Interviewer: This site on a putative transcriptional regulator from Sporocytophaga mixes greasy side chains with polar groups and exposed positive charges. How can a nanobody cover the first while satisfying the rest?

Target: MAIKPDERIKQIEKMAKALGDKNRLVILQTIAEKGCVNCTEFTEVINLAQPSVSHHIKILVDSGLINSDKEGRFVKLCINRENIEEFNAFLNDINKF

Starting nanobody: QVQLVESGGGLVQAGGSLKVSCAASGRTSSIIHIAWFRQAPGKEREFVSGILFDVITLYADSVKGRFTISRDNTKNTVSLQMDSLKPEDTAVYYCAAMVKLREDVEDPDNFAYWGQGTQVTVSS

Predicted structure:
């Protein structure tokens, strides 16, 4: 699906803002290392109260950096590879002289 | 210390539509997952739809494509739009809130707070 230029910049902005937090970077690394993770696993990795973890997950999902997959009665969180690739492409364009 | 109040139930013909709403009050910032369950006479409560982390919409297979869950602009109200209703959708619909994250997001035992329920009746 082709994304209009205005929507591309908005999506890039959301992802950039979501990356601007130490806890969210740790969450992303955890998901990437395991592929997909159950939504409860972050309470064991991040030393934060559950409302704070929930807040970070909301931001990451809203940004498109992670997506969810329902497996029966459980929810897994996974890296959104397509959006990561789009973010990388944006940075590569900037990195040209 | 979360209070949940459902509204919008009623009688509707098969194939019709109905919207139920759940108003949350109290310590609503503690809510991690808010969901709709339903219970028909002689049956156990079953998961219908929910919103996890205020962003992830979930649906039971039996209602996918017919029901739509949403939050309105107030953030403290969750609505379930029910289209293409069938007689088997007849039940008391309950709003429920999870305040401690659990792996099974459809297990009623993992929800600490419940509304009083609203009756939805679909006539053939």
């Amino acid at each position: 699906m082709a994304i209009k230029p205005d929507e591309r910049i908005k999506q890039i902005e959301k992802m950039a803002k979501a990356l601007g937090d130490k806890n969210r970077l740790v969450i992303l690394q955890t998901i990437a290392e395991k592929g997909c993770v159950n939504c409860t696993e972050f309470t064991e990795v991040i030393n934060l109260a559950q409302p704070s973890v929930s807040h970070h997950i909301k931001i990451l999902v809203d940004s498109g950096l992670i997506n969810s997959d329902k497996e029966g009665r459980f929810v897994k969180l996974c890296i959104n590879r397509e959006n990561i690739e789009e973010f990388n492409a944006f940075l590569n364009d900037i990195n040209k002289f | 210390q979360v209070q949940l109040v459902e509204s919008g139930g009623g009688l509707v013909q098969a194939g019709g539509s109905l919207k139920v709403s759940c108003a949350a009050s109290g310590r609503t910032s503690s809510i991690i997952h808010i969901a709709w369950f339903r219970q028909a006479p002689g049956k156990e409560r079953e998961f219908v739809s929910g919103i996890l982390f205020d962003v992830i919409t979930l649906y039971a297979d039996s209602v996918k494509g017919r029901f739509t869950i949403s939050r309105d602009n107030t953030k403290n109200t969750v609505s379930l739009q029910m289209d293409s209703l069938k007689p088997e959708d007849t039940a008391v619909y309950y709003c429920a809130a999870m305040v401690k994250l659990r792996e099974d997001v459809e297990d009623p035992d993992n929800f600490a707070y419940w509304g009083q329920g609203t009756q939805v009746t679909v006539s053939s």

Designer: It starts with CDR2 against a target helix and neighboring strands, and CDR3 offering acidic residues to target K70 and R73. Numbering is sequential along each chain, and mutations are always in the binder. All structures and binding effects here are computed, and would need experiments to confirm them.

Interviewer: In CDR3, K100 only grazes target Q50. What does K100R do?

Designer: The variant ranks about the same, so the parent sequence stays. Arginine keeps the charge and finds no lasting contact.

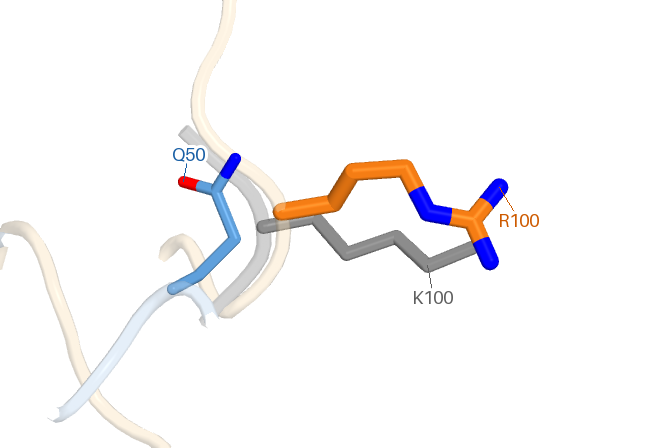
K100R beside target Q50, with the old side chain gray, the new one orange and target residues blue. Throughout, dashed lines are the polar contacts of just the one model drawn; the text counts only contacts that most of the models share.

Interviewer: L52 in CDR2 rests against target V75. What about L52W?

Designer: It is expected to hurt badly. Tryptophan also reaches target C39 and L77, but binder D54 loses target K58, suggesting that the bulk displaces the loop.

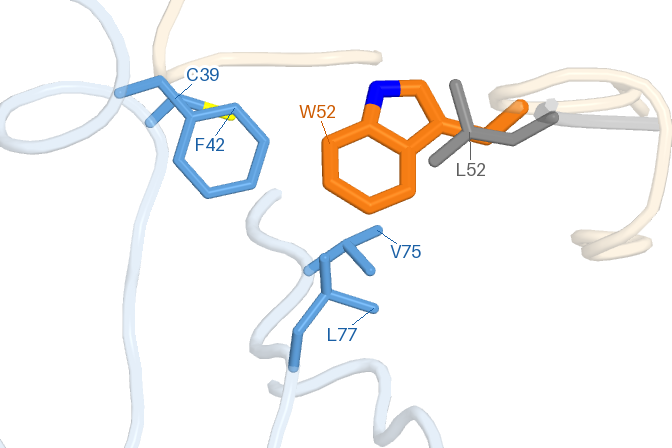
L52W with target C39, F42, V75 and L77.

Interviewer: L58, also in CDR2, lies against target K70 and V75. How does L58F fare?

Designer: Computed binding goes down. The ring keeps both partners and nearby residues gain contacts, but binder I32, L52 and F53 lose target Q50, V75 and C39, respectively. Accommodating it probably disturbs the packing.

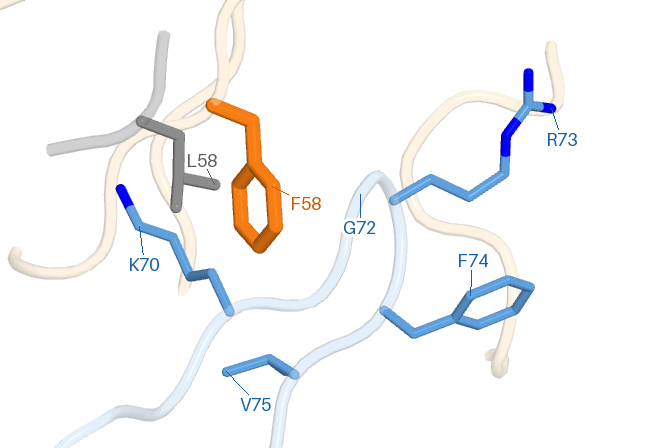
L58F with target K70, G72, R73, F74 and V75.

Interviewer: And L58E, beside that same lysine and valine?

Designer: That ranks lower. Glutamate touches both without forming a salt bridge, and its charge probably suits the valine poorly.

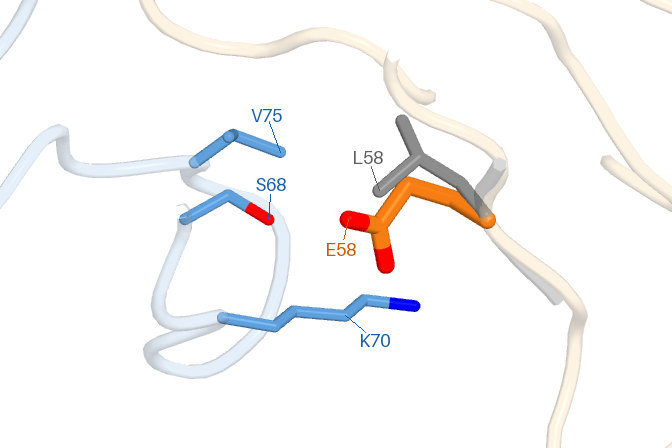
L58E with target S68, K70 and V75.

Interviewer: E103 in CDR3 meets target N38, T40 and F74. What happens with E103D?

Designer: It is expected to enhance affinity, and becomes the parent sequence. Aspartate keeps those contacts and hydrogen-bonds to T40's side chain and backbone, while binder D104 gains target F74. The shorter side chain seems to position its carboxylate better.

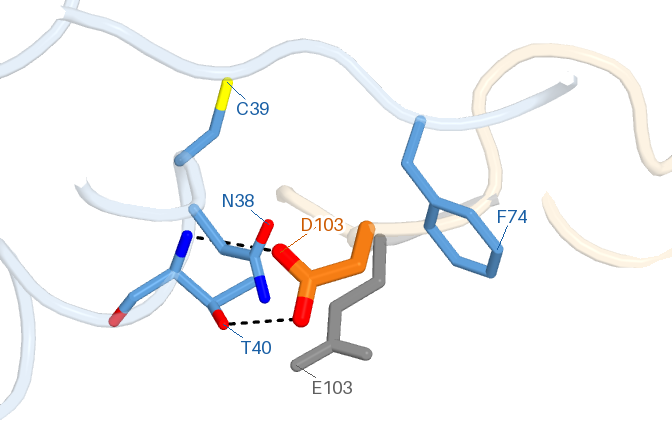
E103D with target N38, C39, T40 and F74.

Interviewer: Take L52F, F53Y and I56T together. In CDR2, L52 touches target V75, F53 covers target C39, S54 and I57, and I56 meets target S68.

Designer: This variant is much less likely to bind, by the model. F52 keeps V75 and T56 hydrogen-bonds to S68, but Y53 trades C39 and S54 for target K58. Disrupted hydrophobic packing may outweigh the polar gains, though no single mutation can be blamed.

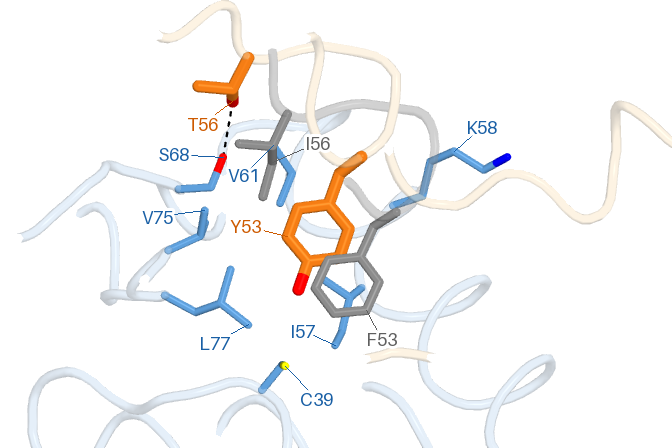
F53Y and I56T with target C39, I57, K58, V61, S68, V75 and L77.

Interviewer: Suppose L52F comes with F53N and L58D, replacing the leucines on target V75 and K70 and the ring on target C39, S54 and I57?

Designer: Computed binding drops steeply. The pose shifts, with N53 hydrogen-bonding to target S68 and D58 forming a salt bridge with K70, while binder D54 and V55 leave target K58. The new bonds apparently cannot replace the original fit.

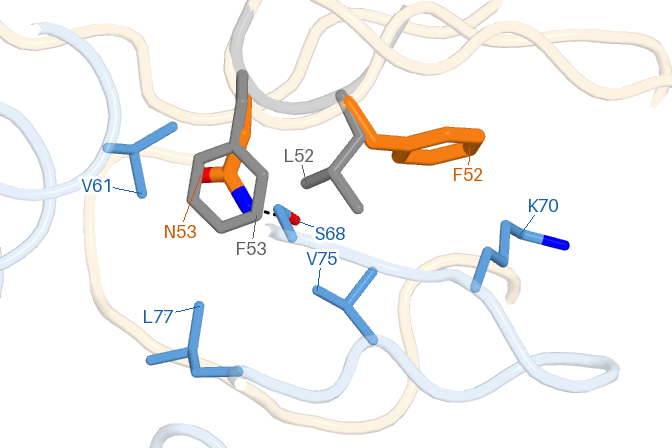
F53N and L52F with target V61, S68, K70, V75 and L77, the old binder overlaid on the new pose.

Interviewer: What about V55D, D104S and D107N? V55 in CDR2 contacts target K58 and V61. In CDR3, D104 touches target F74 and pairs with target R73, which D107 just brushes.

Designer: The set ranks far lower. No reliable pose emerges, so contacts cannot explain it. Putting charge by V61 or removing it near R73 could each be costly.

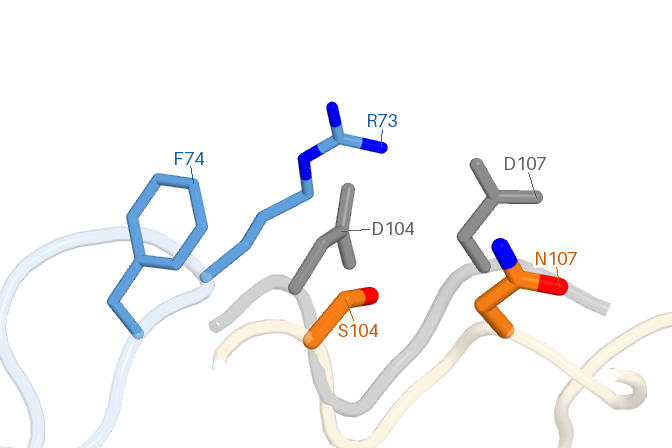
D104S and D107N with target R73 and F74.

Interviewer: How does L52V alter the leucine's contact with target V75?

Designer: It is expected to reduce affinity. Valine holds no consistent contact and is probably too short. Together with the tryptophan result, this suggests a narrow size preference.

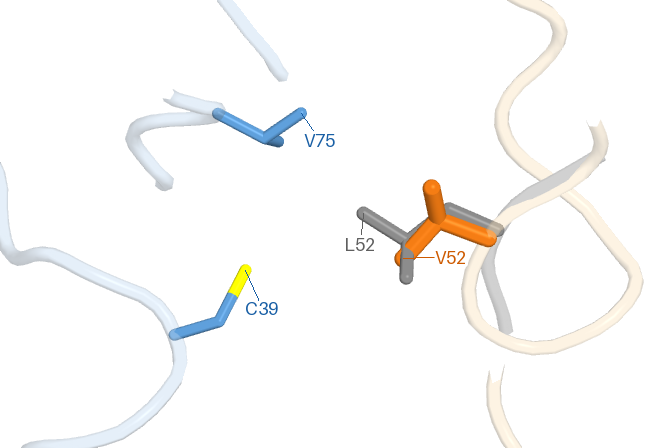
L52V with target C39 and V75.

Interviewer: Consider L101V with D103P. L101 in CDR3 touches target C39 and T40, and its backbone hydrogen-bonds to target Q50. D103 bonds to T40 and touches target N38 and F74.

Designer: The pair is expected to hurt. Valine keeps leucine's contacts and adds packing against Q50, but proline retains only F74. The lost hydrogen bonds are a plausible cause, though neither mutation is tested alone.

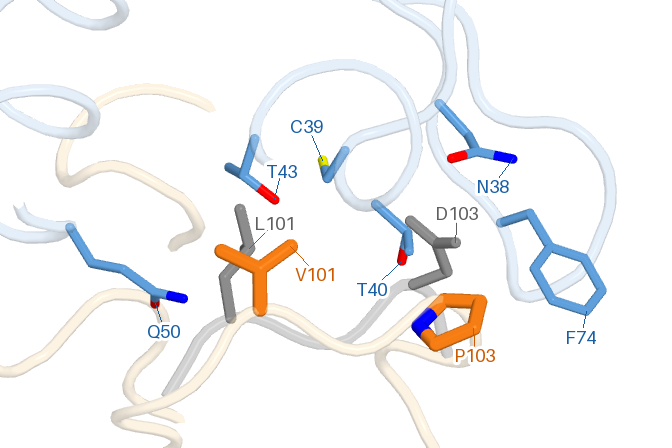
D103P and L101V with target N38, C39, T40, T43, Q50 and F74.

Interviewer: What does F53N do by itself, where the ring covers target C39, S54 and I57?

Designer: Computed binding falls sharply. Asparagine hydrogen-bonds to S54 and still touches I57, but loses C39. A small amide seems a poor substitute for a broad nonpolar ring.

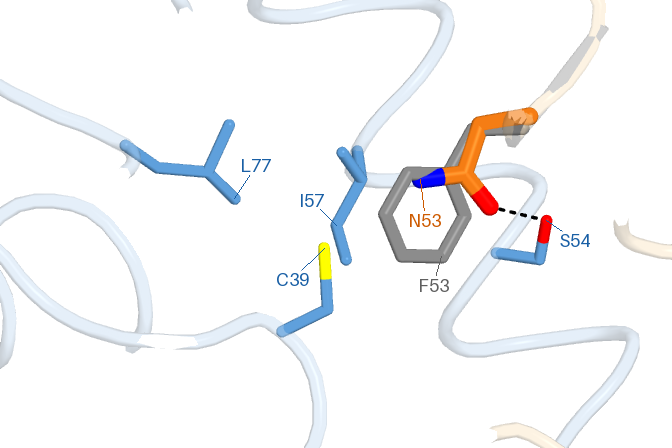
F53N with target C39, S54, I57 and L77.

Interviewer: And L58W, where leucine spans target K70 and V75?

Designer: It ranks much lower. Tryptophan keeps only K70. Considering phenylalanine and glutamate too, this position appears to prefer a modest aliphatic side chain.

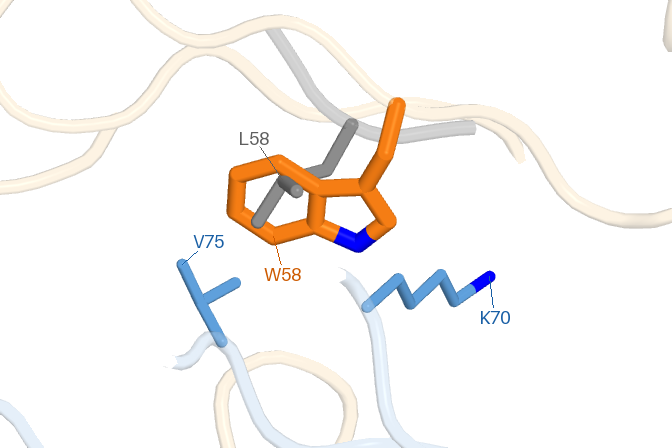
L58W with target K70 and V75.

Interviewer: D54 in CDR2 sits against target K58. What comes of D54Y?

Designer: The variant is less likely to bind, by the model. Tyrosine still touches the lysine, but presumably gives up the attraction between opposite charges.

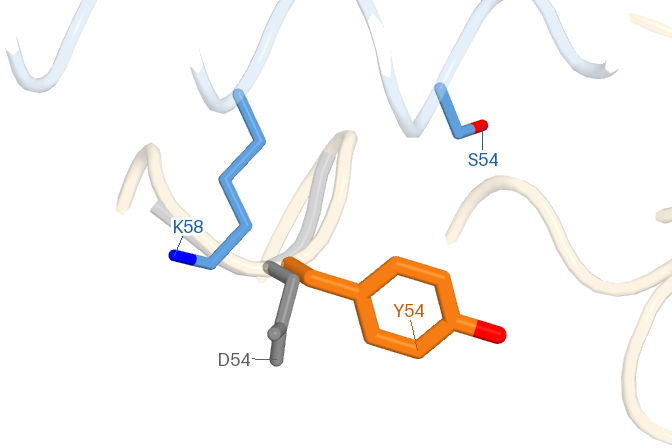
D54Y with target S54 and K58.

Interviewer: How about V55I, M98R and L101I? V55 touches target K58 and V61, M98 in CDR3 has no regular partner, and L101 meets target C39, T40 and Q50.

Designer: Computed binding goes up, and all three enter the parent sequence. I55 adds target D62. I101 keeps its backbone bond and extends its packing to target T43, Q50 and V53, while R98 stays out of contact. Salt bridges also appear from binder D54 to target K58 and binder E106 to target R73. A closer fit may explain the gain, but the credit belongs to the set.

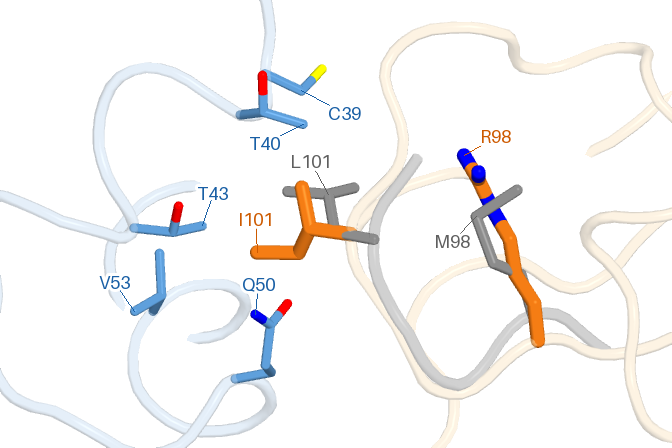
L101I and M98R with target C39, T40, T43, Q50 and V53.

Interviewer: D54 now pairs with target K58, and I55 touches target K58, V61 and D62. What follows from D54N with I55L?

Designer: They are expected to reduce affinity. Leucine keeps the same partners, while asparagine touches K58 without the salt bridge. Lost charge would fit the tyrosine result too, although leucine's shape may contribute.

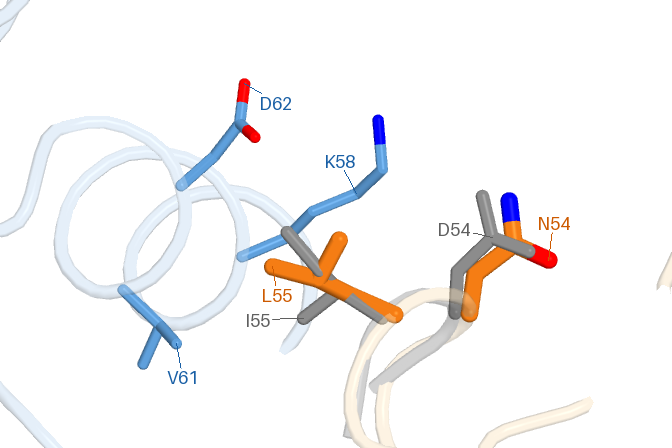
I55L and D54N with target K58, V61 and D62.

Interviewer: In CDR3, V99 skims target Q50 and D104 forms a salt bridge with target R73. What of V99S with D104G?

Designer: The combination is expected to hurt considerably. Serine still skims Q50, and glycine swaps the salt bridge for a backbone hydrogen bond to R73. Binder I101 loses target V53 and its bond to Q50, and binder D103 loses target N38. Either mutation might loosen the loop.

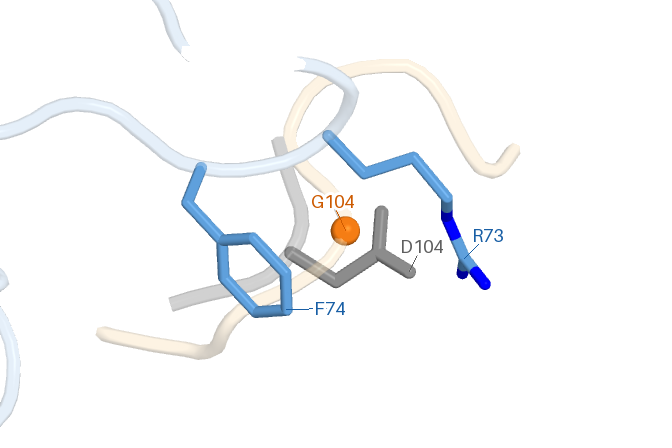
D104G with target R73 and F74.

Interviewer: What about K100R with N110D, both in CDR3? K100 is at the fringe of target Q50, and N110 makes no sustained contact.

Designer: This variant ranks higher and becomes the parent sequence. R100 remains marginal and D110 has no target partner, so contacts do not explain the gain. K100R alone changed little in an earlier background, which suggests N110D or the pairing matters.

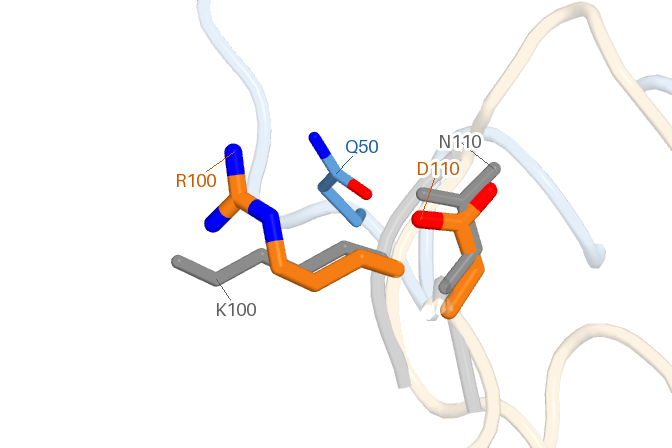
K100R and N110D with target Q50.

Interviewer: Which design comes out best overall?

Designer: That one, carrying V55I, M98R, K100R, L101I, E103D and N110D. It is far more likely to bind than the start, by the model, and its predicted interface is confident.

Final nanobody: QVQLVESGGGLVQAGGSLKVSCAASGRTSSIIHIAWFRQAPGKEREFVSGILFDIITLYADSVKGRFTISRDNTKNTVSLQMDSLKPEDTAVYYCAARVRIRDDVEDPDDFAYWGQGTQVTVSS

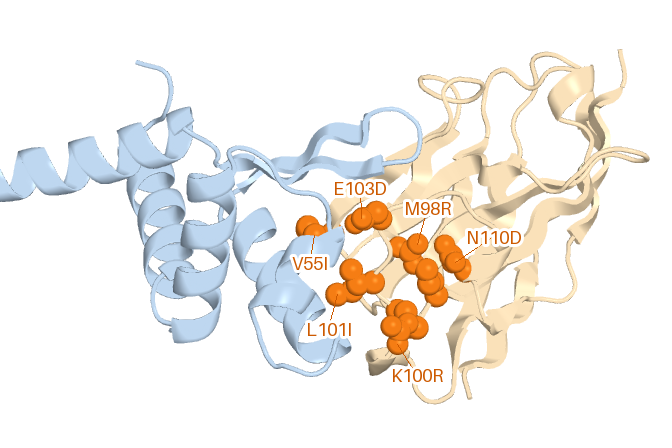
The final complex, with the target pale blue, the binder pale orange and side chains that differ from the start as orange spheres.

Interviewer: So what does this target want from a binder?

Designer: The predictions favor closely fitted nonpolar side chains: binder L52 and L58 on target V75, and binder F53 over target C39 and I57. Isoleucines at binder 55 and 101, by target V61 and T40, belong to an improved set.

Around these, they favor acids: binder D103 hydrogen-bonding to target T40, and binder D54, D104 and E106 pairing with target K58, R73 and K70, respectively. Backbone bonds from binder I101 to target Q50 and binder V105 to target R73 complete the interface.

They argue against aromatic bulk at binder 52 or 58, shortening 52, an acid at 58, a small polar residue at 53, and removing the interface acids.